What a nanobody needs to hold YcgL domain-containing protein CODIS_04590

Target, YcgL domain-containing protein CODIS_04590: MTESGLPCWIYRSPRKDEMYLYITREDDFSCVPEALLQRFGNPVRVMEITLTEQRTLAREDIRLVMANLISQGFHLQMPPKMDVDLYLGD
Binder, the starting nanobody: QVQLVESGGGLVQAGGSLRLSCAASGRTSSIYIVGWFRQAPGKEREFVAAILWDSDFTYYADSVKGRFTISRDNAKNTVYLQMNSLKPEDTAVYYCAARVKGSSRTYGGGYHYWGQGTQVTVSS

Structure prediction before any mutation:
């Protein structure tokens, strides 16, 4: 029915596990700072989605993602923090 | 290349309304997002609202949601910002900006072309 929403393309980093880059136009990284792209590596396309404020993302705040995409043209999802407990085993 | 010219700014009392216009010229077929930003003295420029050129999708900053409406007239290559229920904290220079298709880089954000700005002053 209605197609209202923010088109979004998501890419993963080949260099950093669980790091994703969201942009608003397929394969167009012109809005992404050069230094970020150098650290990110050659982006690998993961998926295309249409964002609305009613959508739920697994590990990101939809409103923050949409705000970043609209205001600066990209959103960088960092890997989740991992708590690594040192086991002083037996 | 795209040129953007804002108009419609001025002085208005709190509770009043203004409509800003952003006229685009040049290679307007390359535009895919137009946004409004504002900057008050001594503050960072902040996002206000944006509209996609090829659809009716709009997005608003929380501070203006419900009070401001962005719209466009593609036949005139013009984007409007209707500002209702204005508050003194809306006082700022308002900038129109466009994001275009292609591989051109931008610094400090995703908008490639900017207008000169138009002053909006809301008195109490």
């Amino acid at each position: 029915m209605t197609e209202s929403g923010l088109p979004c393309w998501i890419y993963r980093s080949p260099r950093k596990d669980e790091m994703y880059l969201y942009i608003t136009r397929e394969d167009d990284f012109s809005c992404v700072p050069e230094a970020l792209l150098q650290r990110f590596g050659n982006p690998v396309r993961v998926m295309e989605i249409t964002l609305t404020e009613q959508r739920t993302l697994a590990r990101e705040d939809i409103r923050l993602v949409m705000a970043n995409l609209i205001s600066q043209g990209f959103h960088l999802q960092m890997p989740p923090k991992m708590d690594v407990d040192l086991y002083l085993g037996d | 290349q795209v040129q953007l010219v804002e108009s419609g700014g001025g002085l208005v009392q709190a509770g009043g309304s203004l409509r800003l216009s952003c006229a685009a010229s040049g290679r307007t077929s390359s535009i895919y997002i137009v946004g409004w930003f504002r900057q008050a003295p001594g503050k960072e420029r902040e996002f206000v609202a944006a509209i996609l050129w090829d659809s009716d999708f709009t997005y608003y900053a929380d501070s203006v949601k419900g009070r401001f409406t962005i719209s466009r007239d593609n036949a005139k290559n013009t984007v409007y910002l209707q500002m209702n229920s204005l508050k003194p904290e809306d006082t700022a220079v308002y900038y129109c900006a466009a994001r275009v298709k292609g591989s051109s880089r931008t610094y400090g954000g995703g908008y490639h072309y900017w207008g000169q700005g138009t002053q909006v002053t809301v008195s109490s």

The site on the target mixes greasy and charged ground. One side offers L6, M66, A67 and I70, with R63 and E53 close by; the other is a loop running from T24 to P33. The starting nanobody meets the first side mainly with CDR2, including F57 and Y59, and the loop mainly with CDR3, with Y32 of CDR1 resting against target R25. Every structure and every binding outcome below was computed, not measured. Each mutant is compared with the baseline, the best predicted design so far.

What happens if G108, in the middle of CDR3, becomes histidine (G108H)? The glycine has no lasting contact with the target.

Result: the mutant is a better predicted binder and becomes the baseline. H108 makes no lasting contact either. Neighboring Y107 now rests against target C31, while G102 loses a backbone hydrogen bond to D28. The histidine may act by shaping the loop, but the contacts don't settle it.

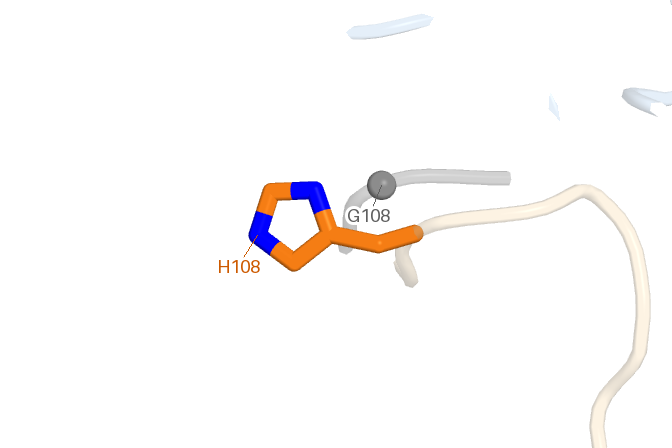
G108H, with the old side chain in gray and the new one in orange; no target residue (blue) is close enough to be drawn. Throughout, dashed lines are the polar contacts of just the one model drawn; some don't hold up in repeat predictions, and the text doesn't count them.

Can CDR2 and CDR3 take L52Q/K101Y/R105S/G110I together? L52 grazes target G5, L6 and P7, K101 lies along R25 despite the like charge, R105 brushes S30, and G110 skims C31, S71, Q72 and G73.

Result: the mutant is predicted to diminish binding greatly, and the baseline stays. The model finds no reliable placement for it, so no contacts can explain the drop or single out a mutation. Polar glutamine in place of greasy L52 is one plausible cost.

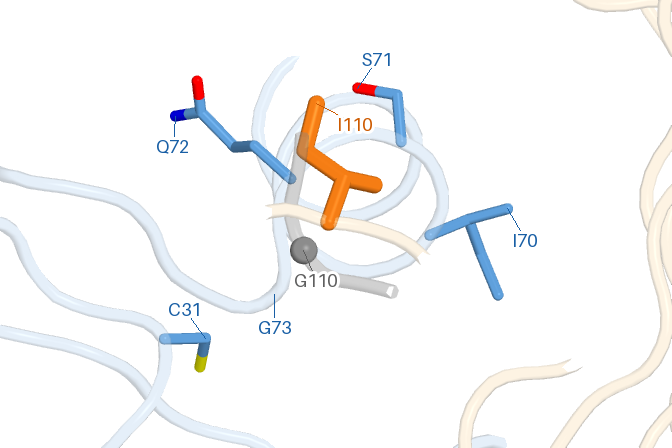
G110I beside target residues C31, I70, S71, Q72 and G73.

What does Y32E/V100L/S104L/H108G do? This mutant returns position 108 to glycine. Y32 hydrogen-bonds to target T24 and rests on T24 and R25, V100 grazes D28, and S104 and H108 touch nothing steadily.

Result: predicted binding is about the same, so the baseline stays. E32 keeps the hydrogen bond to T24 and the contact with R25, where its negative charge probably suits the arginine. The backbone of L104 gains a hydrogen bond to S30, but A50 loses I70 and Y107 loses C31.

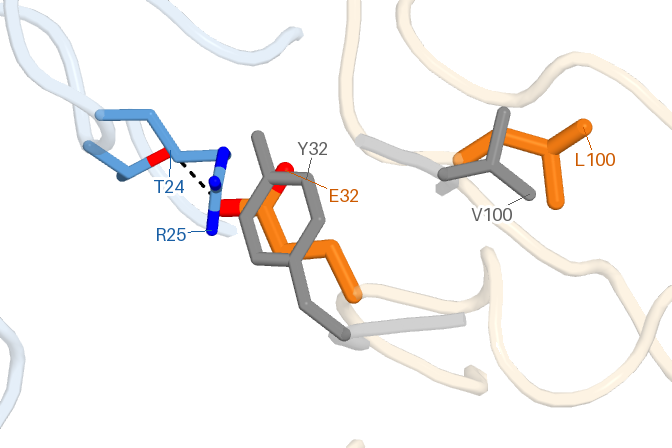
Y32E and V100L beside target residues T24 and R25.

Are F57 and R99 replaceable, as in F57T/R99Y? In CDR2, F57 covers target S4, G5, L6 and M66, and its backbone hydrogen-bonds to S4. In CDR3, the R99 side chain hydrogen-bonds to T24 and to the backbones of L69 and I70, and lies against C31.

Result: this is a much poorer predicted binder, and the baseline stays. The nanobody settles in a different pose, where T57 only skims E53 and Y99 reaches T24 alone. Threonine is probably too small and polar to replace phenylalanine's greasy cover, though the two mutations can't be separated.

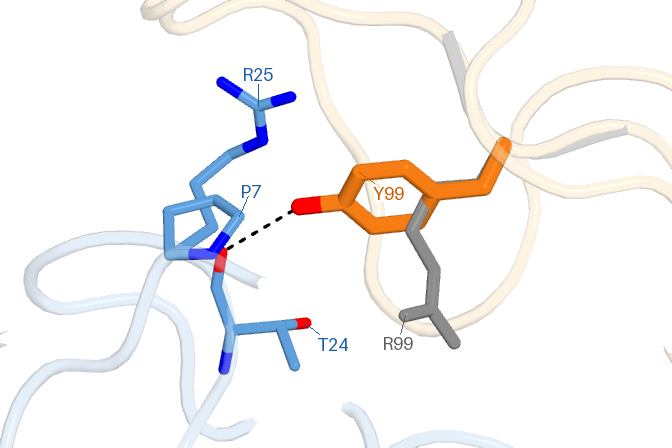
R99Y beside target residues P7, T24 and R25, with the old binder laid onto the new pose.

How does CDR3 handle more bulk, in S103R/G109L? S103 brushes target D28 and S30, and G109 brushes S71 and Q72.

Result: binding is predicted to fall sharply, leaving the baseline in place. R103 comes only loosely near E26, and L109 near C31. Contacts elsewhere go too: A50 with I70, R99 with C31, and the backbone hydrogen bond from F57 to S4. The added bulk may disturb the loop, but which mutation matters more is unclear.

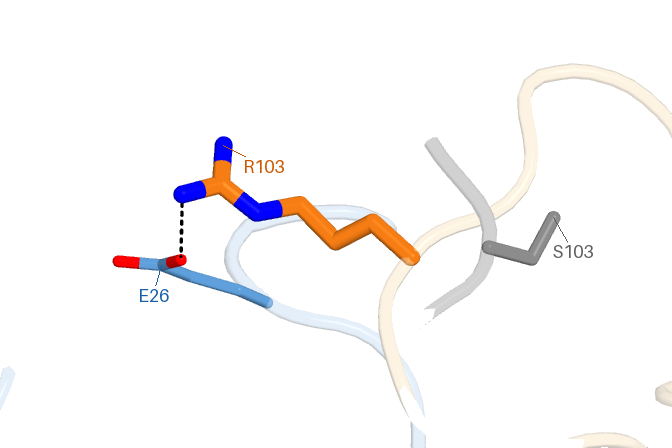
S103R beside target residue E26, with the old binder laid onto the new pose.

What if CDR2 swaps a small residue for a large one and a large one for a small one, in A50Y/Y59V/G109S/G110Q? A50 sits on target I70. Y59 covers M66, A67 and I70, and its side chain hydrogen-bonds to the backbone of R63. G109 and G110 lightly touch the stretch around S71 and Q72.

Result: the mutant is a far poorer predicted binder, and the baseline holds. No dependable pose emerges, so the contacts can't say why. Valine has no hydroxyl with which to replace tyrosine's hydrogen bond, which may be part of the cost.

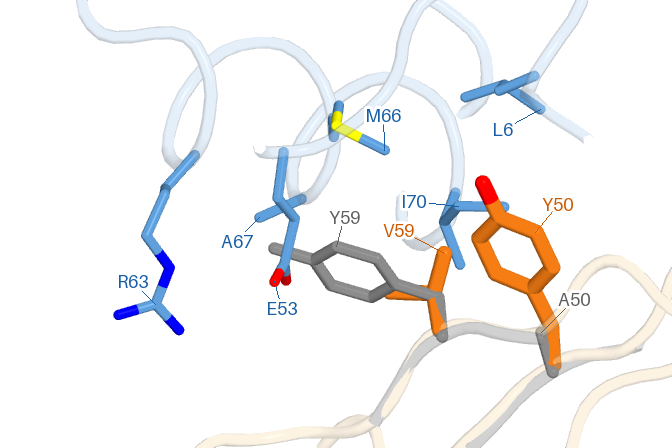
Y59V and A50Y beside target residues L6, E53, R63, M66, A67 and I70, with the mutant laid onto the earlier design's pose.

Does Y59V fare differently beside K101Y? Y59 has the contacts just described, and K101 of CDR3 lies along target R25.

Result: Y59V/K101Y is predicted to diminish binding, less drastically than the previous mutant, and the baseline stays. V59 still touches A67 and I70 but loses M66 and the hydrogen bond to R63. Y101 moves to P7 as the pose shifts. I33 and L52 gain contact with I70, which evidently doesn't compensate.

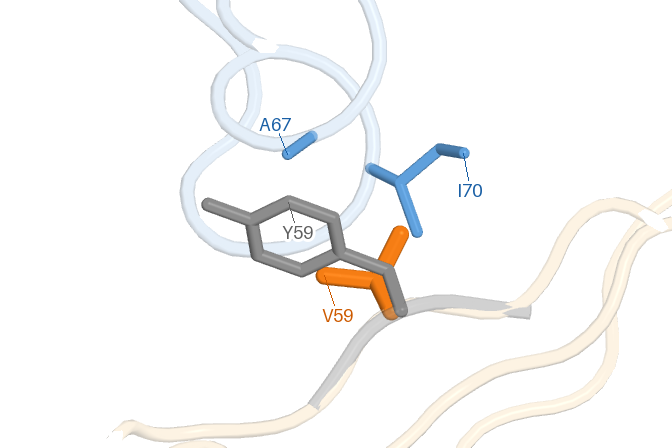
Y59V beside target residues A67 and I70, with the old binder laid onto the new pose.

Do close substitutes work, in Y32Q/K101R/T106S/Y111F? Y32 meets target T24 and R25, K101 meets R25, and T106 brushes S30. The Y111 side chain, late in CDR3, hydrogen-bonds to the backbone of I70 and rests on S71.

Result: even these mild-looking changes make a much poorer predicted binder, so the baseline stays. F111, lacking tyrosine's hydroxyl, loses the hydrogen bond to I70. Q32 keeps R25 and finds D28 but gives up T24, while R101 behaves much like the lysine. The lost hydroxyl at 111 is a likely contributor, not a proven one.

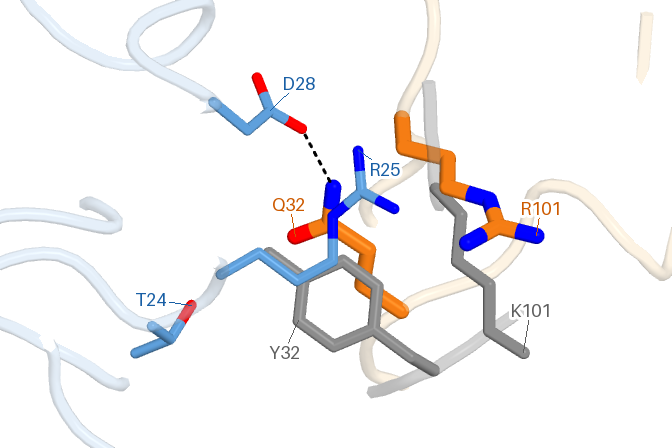
Y32Q and K101R beside target residues T24, R25 and D28.

What does Y32F/I33F/F57H/Y111R do? I33 of CDR1 lightly touches target T24 and I70. The other three hold the contacts already described: Y32 at T24 and R25, F57 from S4 to M66, and Y111 at I70 and S71.

Result: predicted binding drops steeply, and the baseline is unchanged. With no trustworthy pose, the contacts give no explanation. Histidine is more polar than phenylalanine, so it may suit the greasy surface of L6 and M66 less well.

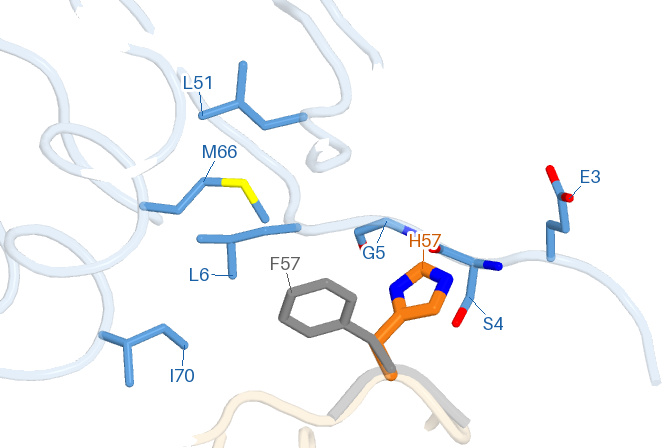
F57H beside target residues E3, S4, G5, L6, L51, M66 and I70, with the mutant laid onto the earlier design's pose.

Is greasiness alone enough, in L52I/Y59L/R105F/G110A? L52 grazes target G5, L6 and P7, Y59 covers M66, A67 and I70 while bonding to R63, R105 brushes S30, and G110 skims C31 through G73.

Result: the mutant is a far poorer predicted binder; the baseline remains. I52 rests on L6 and A110 on Q72, yet F105 touches nothing steadily. L59 keeps M66 and I70 but cannot make tyrosine's side-chain hydrogen bond, a probable part of the loss.

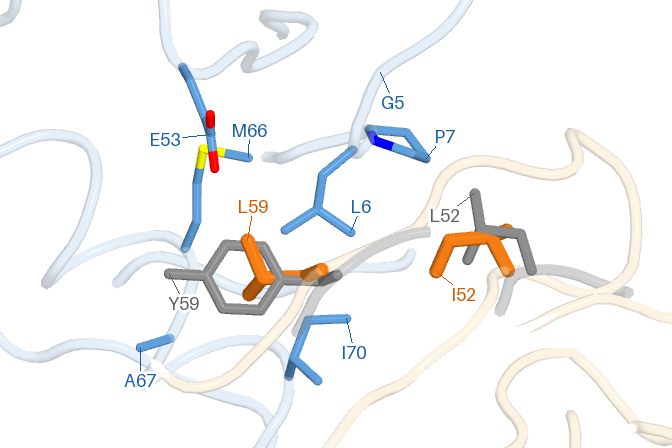
Y59L and L52I beside target residues G5, L6, P7, E53, M66, A67 and I70.

How does F57T behave alongside G109N? F57 covers target S4, G5, L6 and M66; G109 only brushes S71 and Q72.

Result: F57T/G109N is predicted to weaken binding severely, and the baseline stays. N109 does well locally, with a side-chain hydrogen bond to the backbone of S71 and contact with Q72. T57, however, merely grazes E53, the pose shifts, and Y59 trades the R63 backbone for E53. Losing the large aromatic at 57 is the likelier cause.

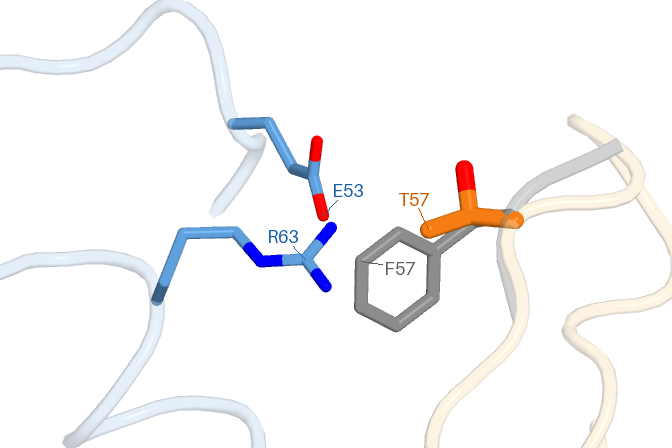
F57T beside target residues E53 and R63, with the old binder laid onto the new pose.

Can histidine stand in for both CDR2 aromatics, in L52V/F57H/Y59H/T106R? F57 and Y59 cover the greasy side of the site, L52 grazes target G5, L6 and P7, and T106 brushes S30.

Result: it is a much poorer predicted binder, so the baseline holds. H57 keeps G5 and M66 but loses S4 and L6. H59 still covers M66, A67 and I70 without the hydrogen bond to R63. S55 gains one to the backbone of G5, too little to rescue the mutant. Histidine's polarity probably suits this surface poorly.

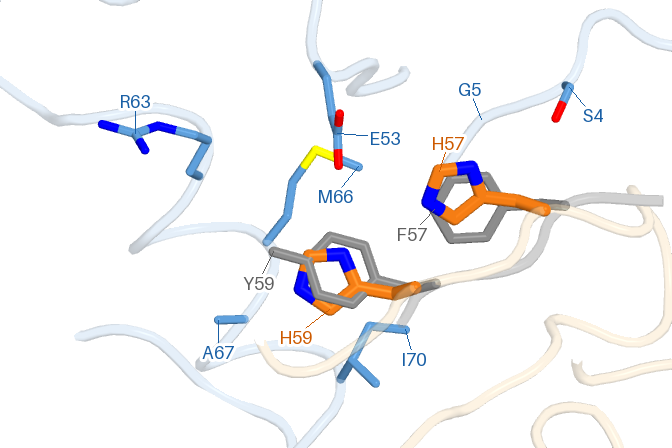
F57H and Y59H beside target residues S4, G5, E53, R63, M66, A67 and I70.

What if Y59 is left alone, in L52V/F57H/K101Q/R105T? L52 and F57 face the target's greasy side, K101 lies along R25, and R105 brushes S30.

Result: predicted binding again falls far below the baseline, which stays. H57 now only skims S4, and V52 only L6 and I70. Q101 loosens its hold on R25, and A50 loses I70. Less greasy cover in CDR2 is a reasonable suspect, but four mutations share the result.

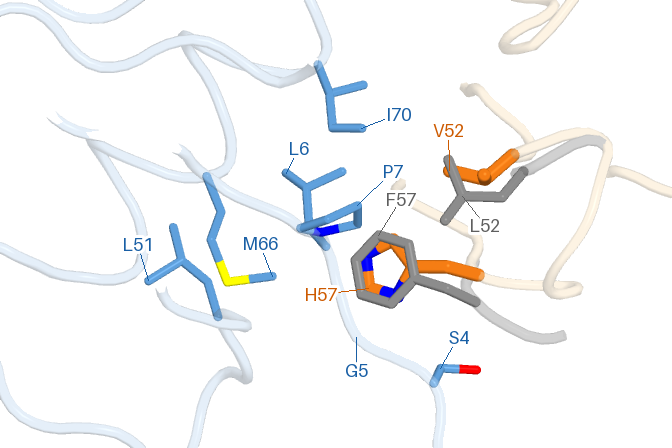
F57H and L52V beside target residues S4, G5, L6, P7, L51, M66 and I70.

Does trimming CDR3 matter, in S103A/S104G? S103 brushes target D28 and S30, while S104 has no steady contact.

Result: the mutant is predicted to boost binding and becomes the new baseline. A103 still skims S30, and G104 now comes near D28 and S30. These changes are too small to explain the gain, and the two mutations can't be told apart.

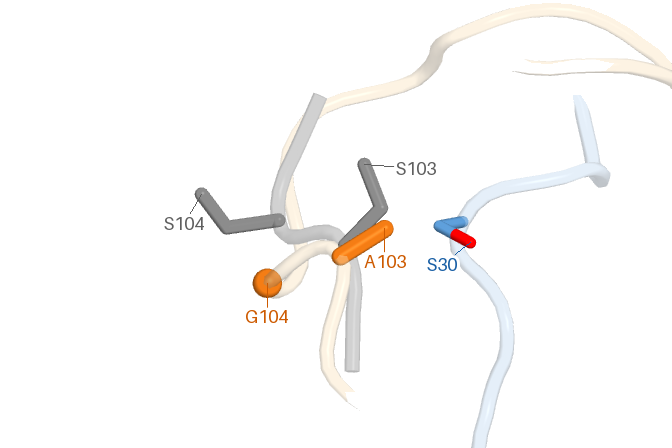
S103A and S104G beside target residue S30.

What does L52I/S55H/Y107E/G110S change? Y107 of CDR3 covers target C31, V32 and P33. L52 grazes G5, L6 and P7, S55 brushes S4, and G110 lightly meets C31 through G73.

Result: this is a far poorer predicted binder, and the baseline stays. I52 and H55 both reach P7, and S110 touches C31 and Q72, but E107 loses all its contacts. A charged acid probably suits C31, V32 and P33 less well than an aromatic ring. R99 also leaves C31, and H108 and H112 lose hydrogen bonds to S30.

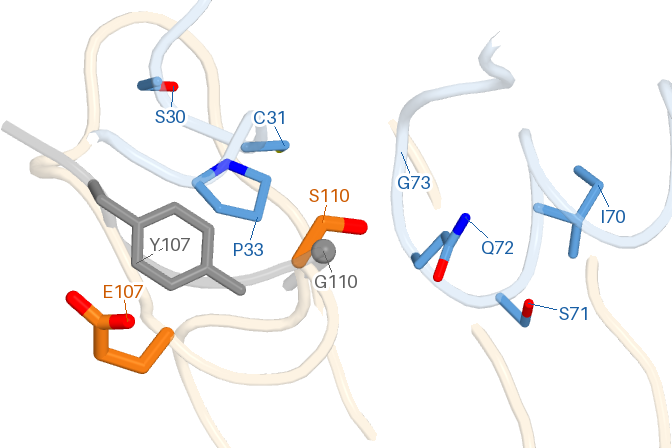
G110S and Y107E beside target residues S30, C31, P33, I70, S71, Q72 and G73.

Can the edges of the interface be adjusted with T58R/V100P/G110V/H112R? T58 has no steady contact, V100 brushes target D28, G110 skims C31 through G73, and H112 hydrogen-bonds to S30.

Result: the mutant is a better predicted binder and is carried forward as the baseline. V110 settles against C31 and Q72, perhaps because its greasy side chain gives more to hold than glycine. R58, P100 and R112 make no steady contact, and the bond from 112 to S30 is gone. L52 gains L6, and the G102 backbone bonds to D28. No single mutation can claim the gain.

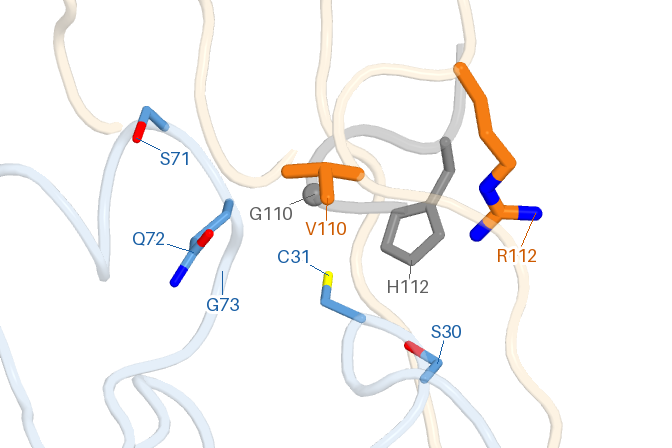
G110V and H112R beside target residues S30, C31, S71, Q72 and G73.

Does position 104 accept a side chain again, as G104H? In this baseline, the backbone of G104 hydrogen-bonds with the backbones of target D27, F29 and S30.

Result: this single mutation is predicted to diminish binding greatly, and the baseline stays. H104 loses all three partners. R99 leaves C31 and the L69 backbone, and G102 loses D28. Histidine's bulk is probably unwelcome where the glycine lies so close to the target.

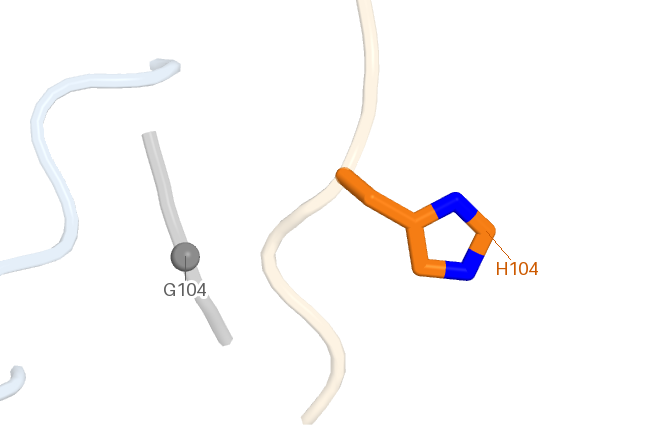
G104H, with the old binder laid onto the new pose; no target residue is close enough to be drawn.

Could Y59 become a positive residue, in D56N/Y59R? D56 brushes target S4. Y59 covers R63, M66, A67 and I70, and its side chain hydrogen-bonds to R63 and to its backbone.

Result: the mutant is a much poorer predicted binder, so the baseline stands. The model gives no reliable pose. Arginine would bring positive charge toward the target's own R63, a likely source of trouble.

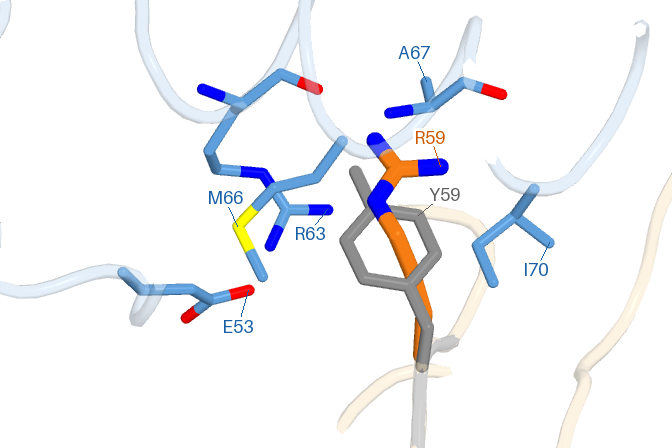
Y59R beside target residues E53, R63, M66, A67 and I70, with the mutant laid onto the earlier design's pose.

The best design overall is therefore the T58R/V100P/G110V/H112R mutant, which also carries G108H and S103A/S104G. It is a far better predicted binder than the starting nanobody.

Final design: QVQLVESGGGLVQAGGSLRLSCAASGRTSSIYIVGWFRQAPGKEREFVAAILWDSDFRYYADSVKGRFTISRDNAKNTVYLQMNSLKPEDTAVYYCAARPKGAGRTYHGVYRYWGQGTQVTVSS

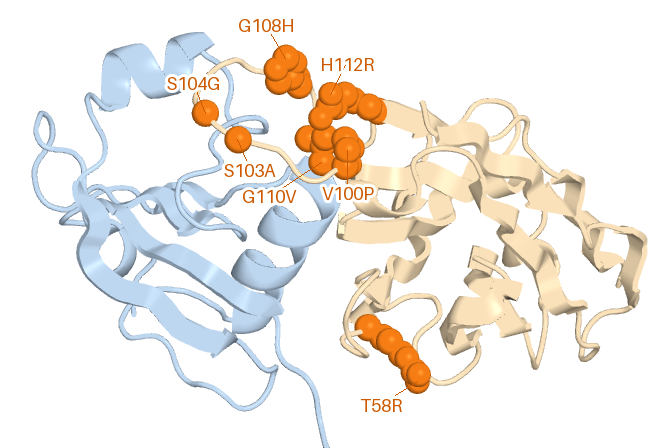
The whole final complex, with the target in pale blue, the binder in pale orange, and the side chains that differ from the start as orange spheres.

What does this target want from a binder? On its greasy side, the predictions favor large aromatics in CDR2: phenylalanine at 57, over S4, G5, L6 and M66, and tyrosine at 59, which covers M66, A67 and I70 and also bonds to R63. Every mutant that changes either one is predicted to bind worse, though always in company with other mutations. Leucine at 52 follows the same pattern, with the same doubt.

Along the target's loop, the predictions favor keeping R99 near T24 and C31, and Y107 over C31, V32 and P33. Y111 seems to need its hydroxyl for the I70 backbone. Each of these rests on combined mutations. Position 32 looks more tolerant, since glutamate appears there in a mutant that holds level.

The clearest lessons come from single mutations: histidine helps at 108, and glycine at 104 should not become histidine once its backbone is bonded to the loop. At 110, valine appears in a better mutant, while isoleucine, glutamine, alanine and serine appear only in poorer ones. The things to avoid are small or polar stand-ins for the CDR2 aromatics, positive charge at 59 beside R63, an acid at 107, and bulk at 104.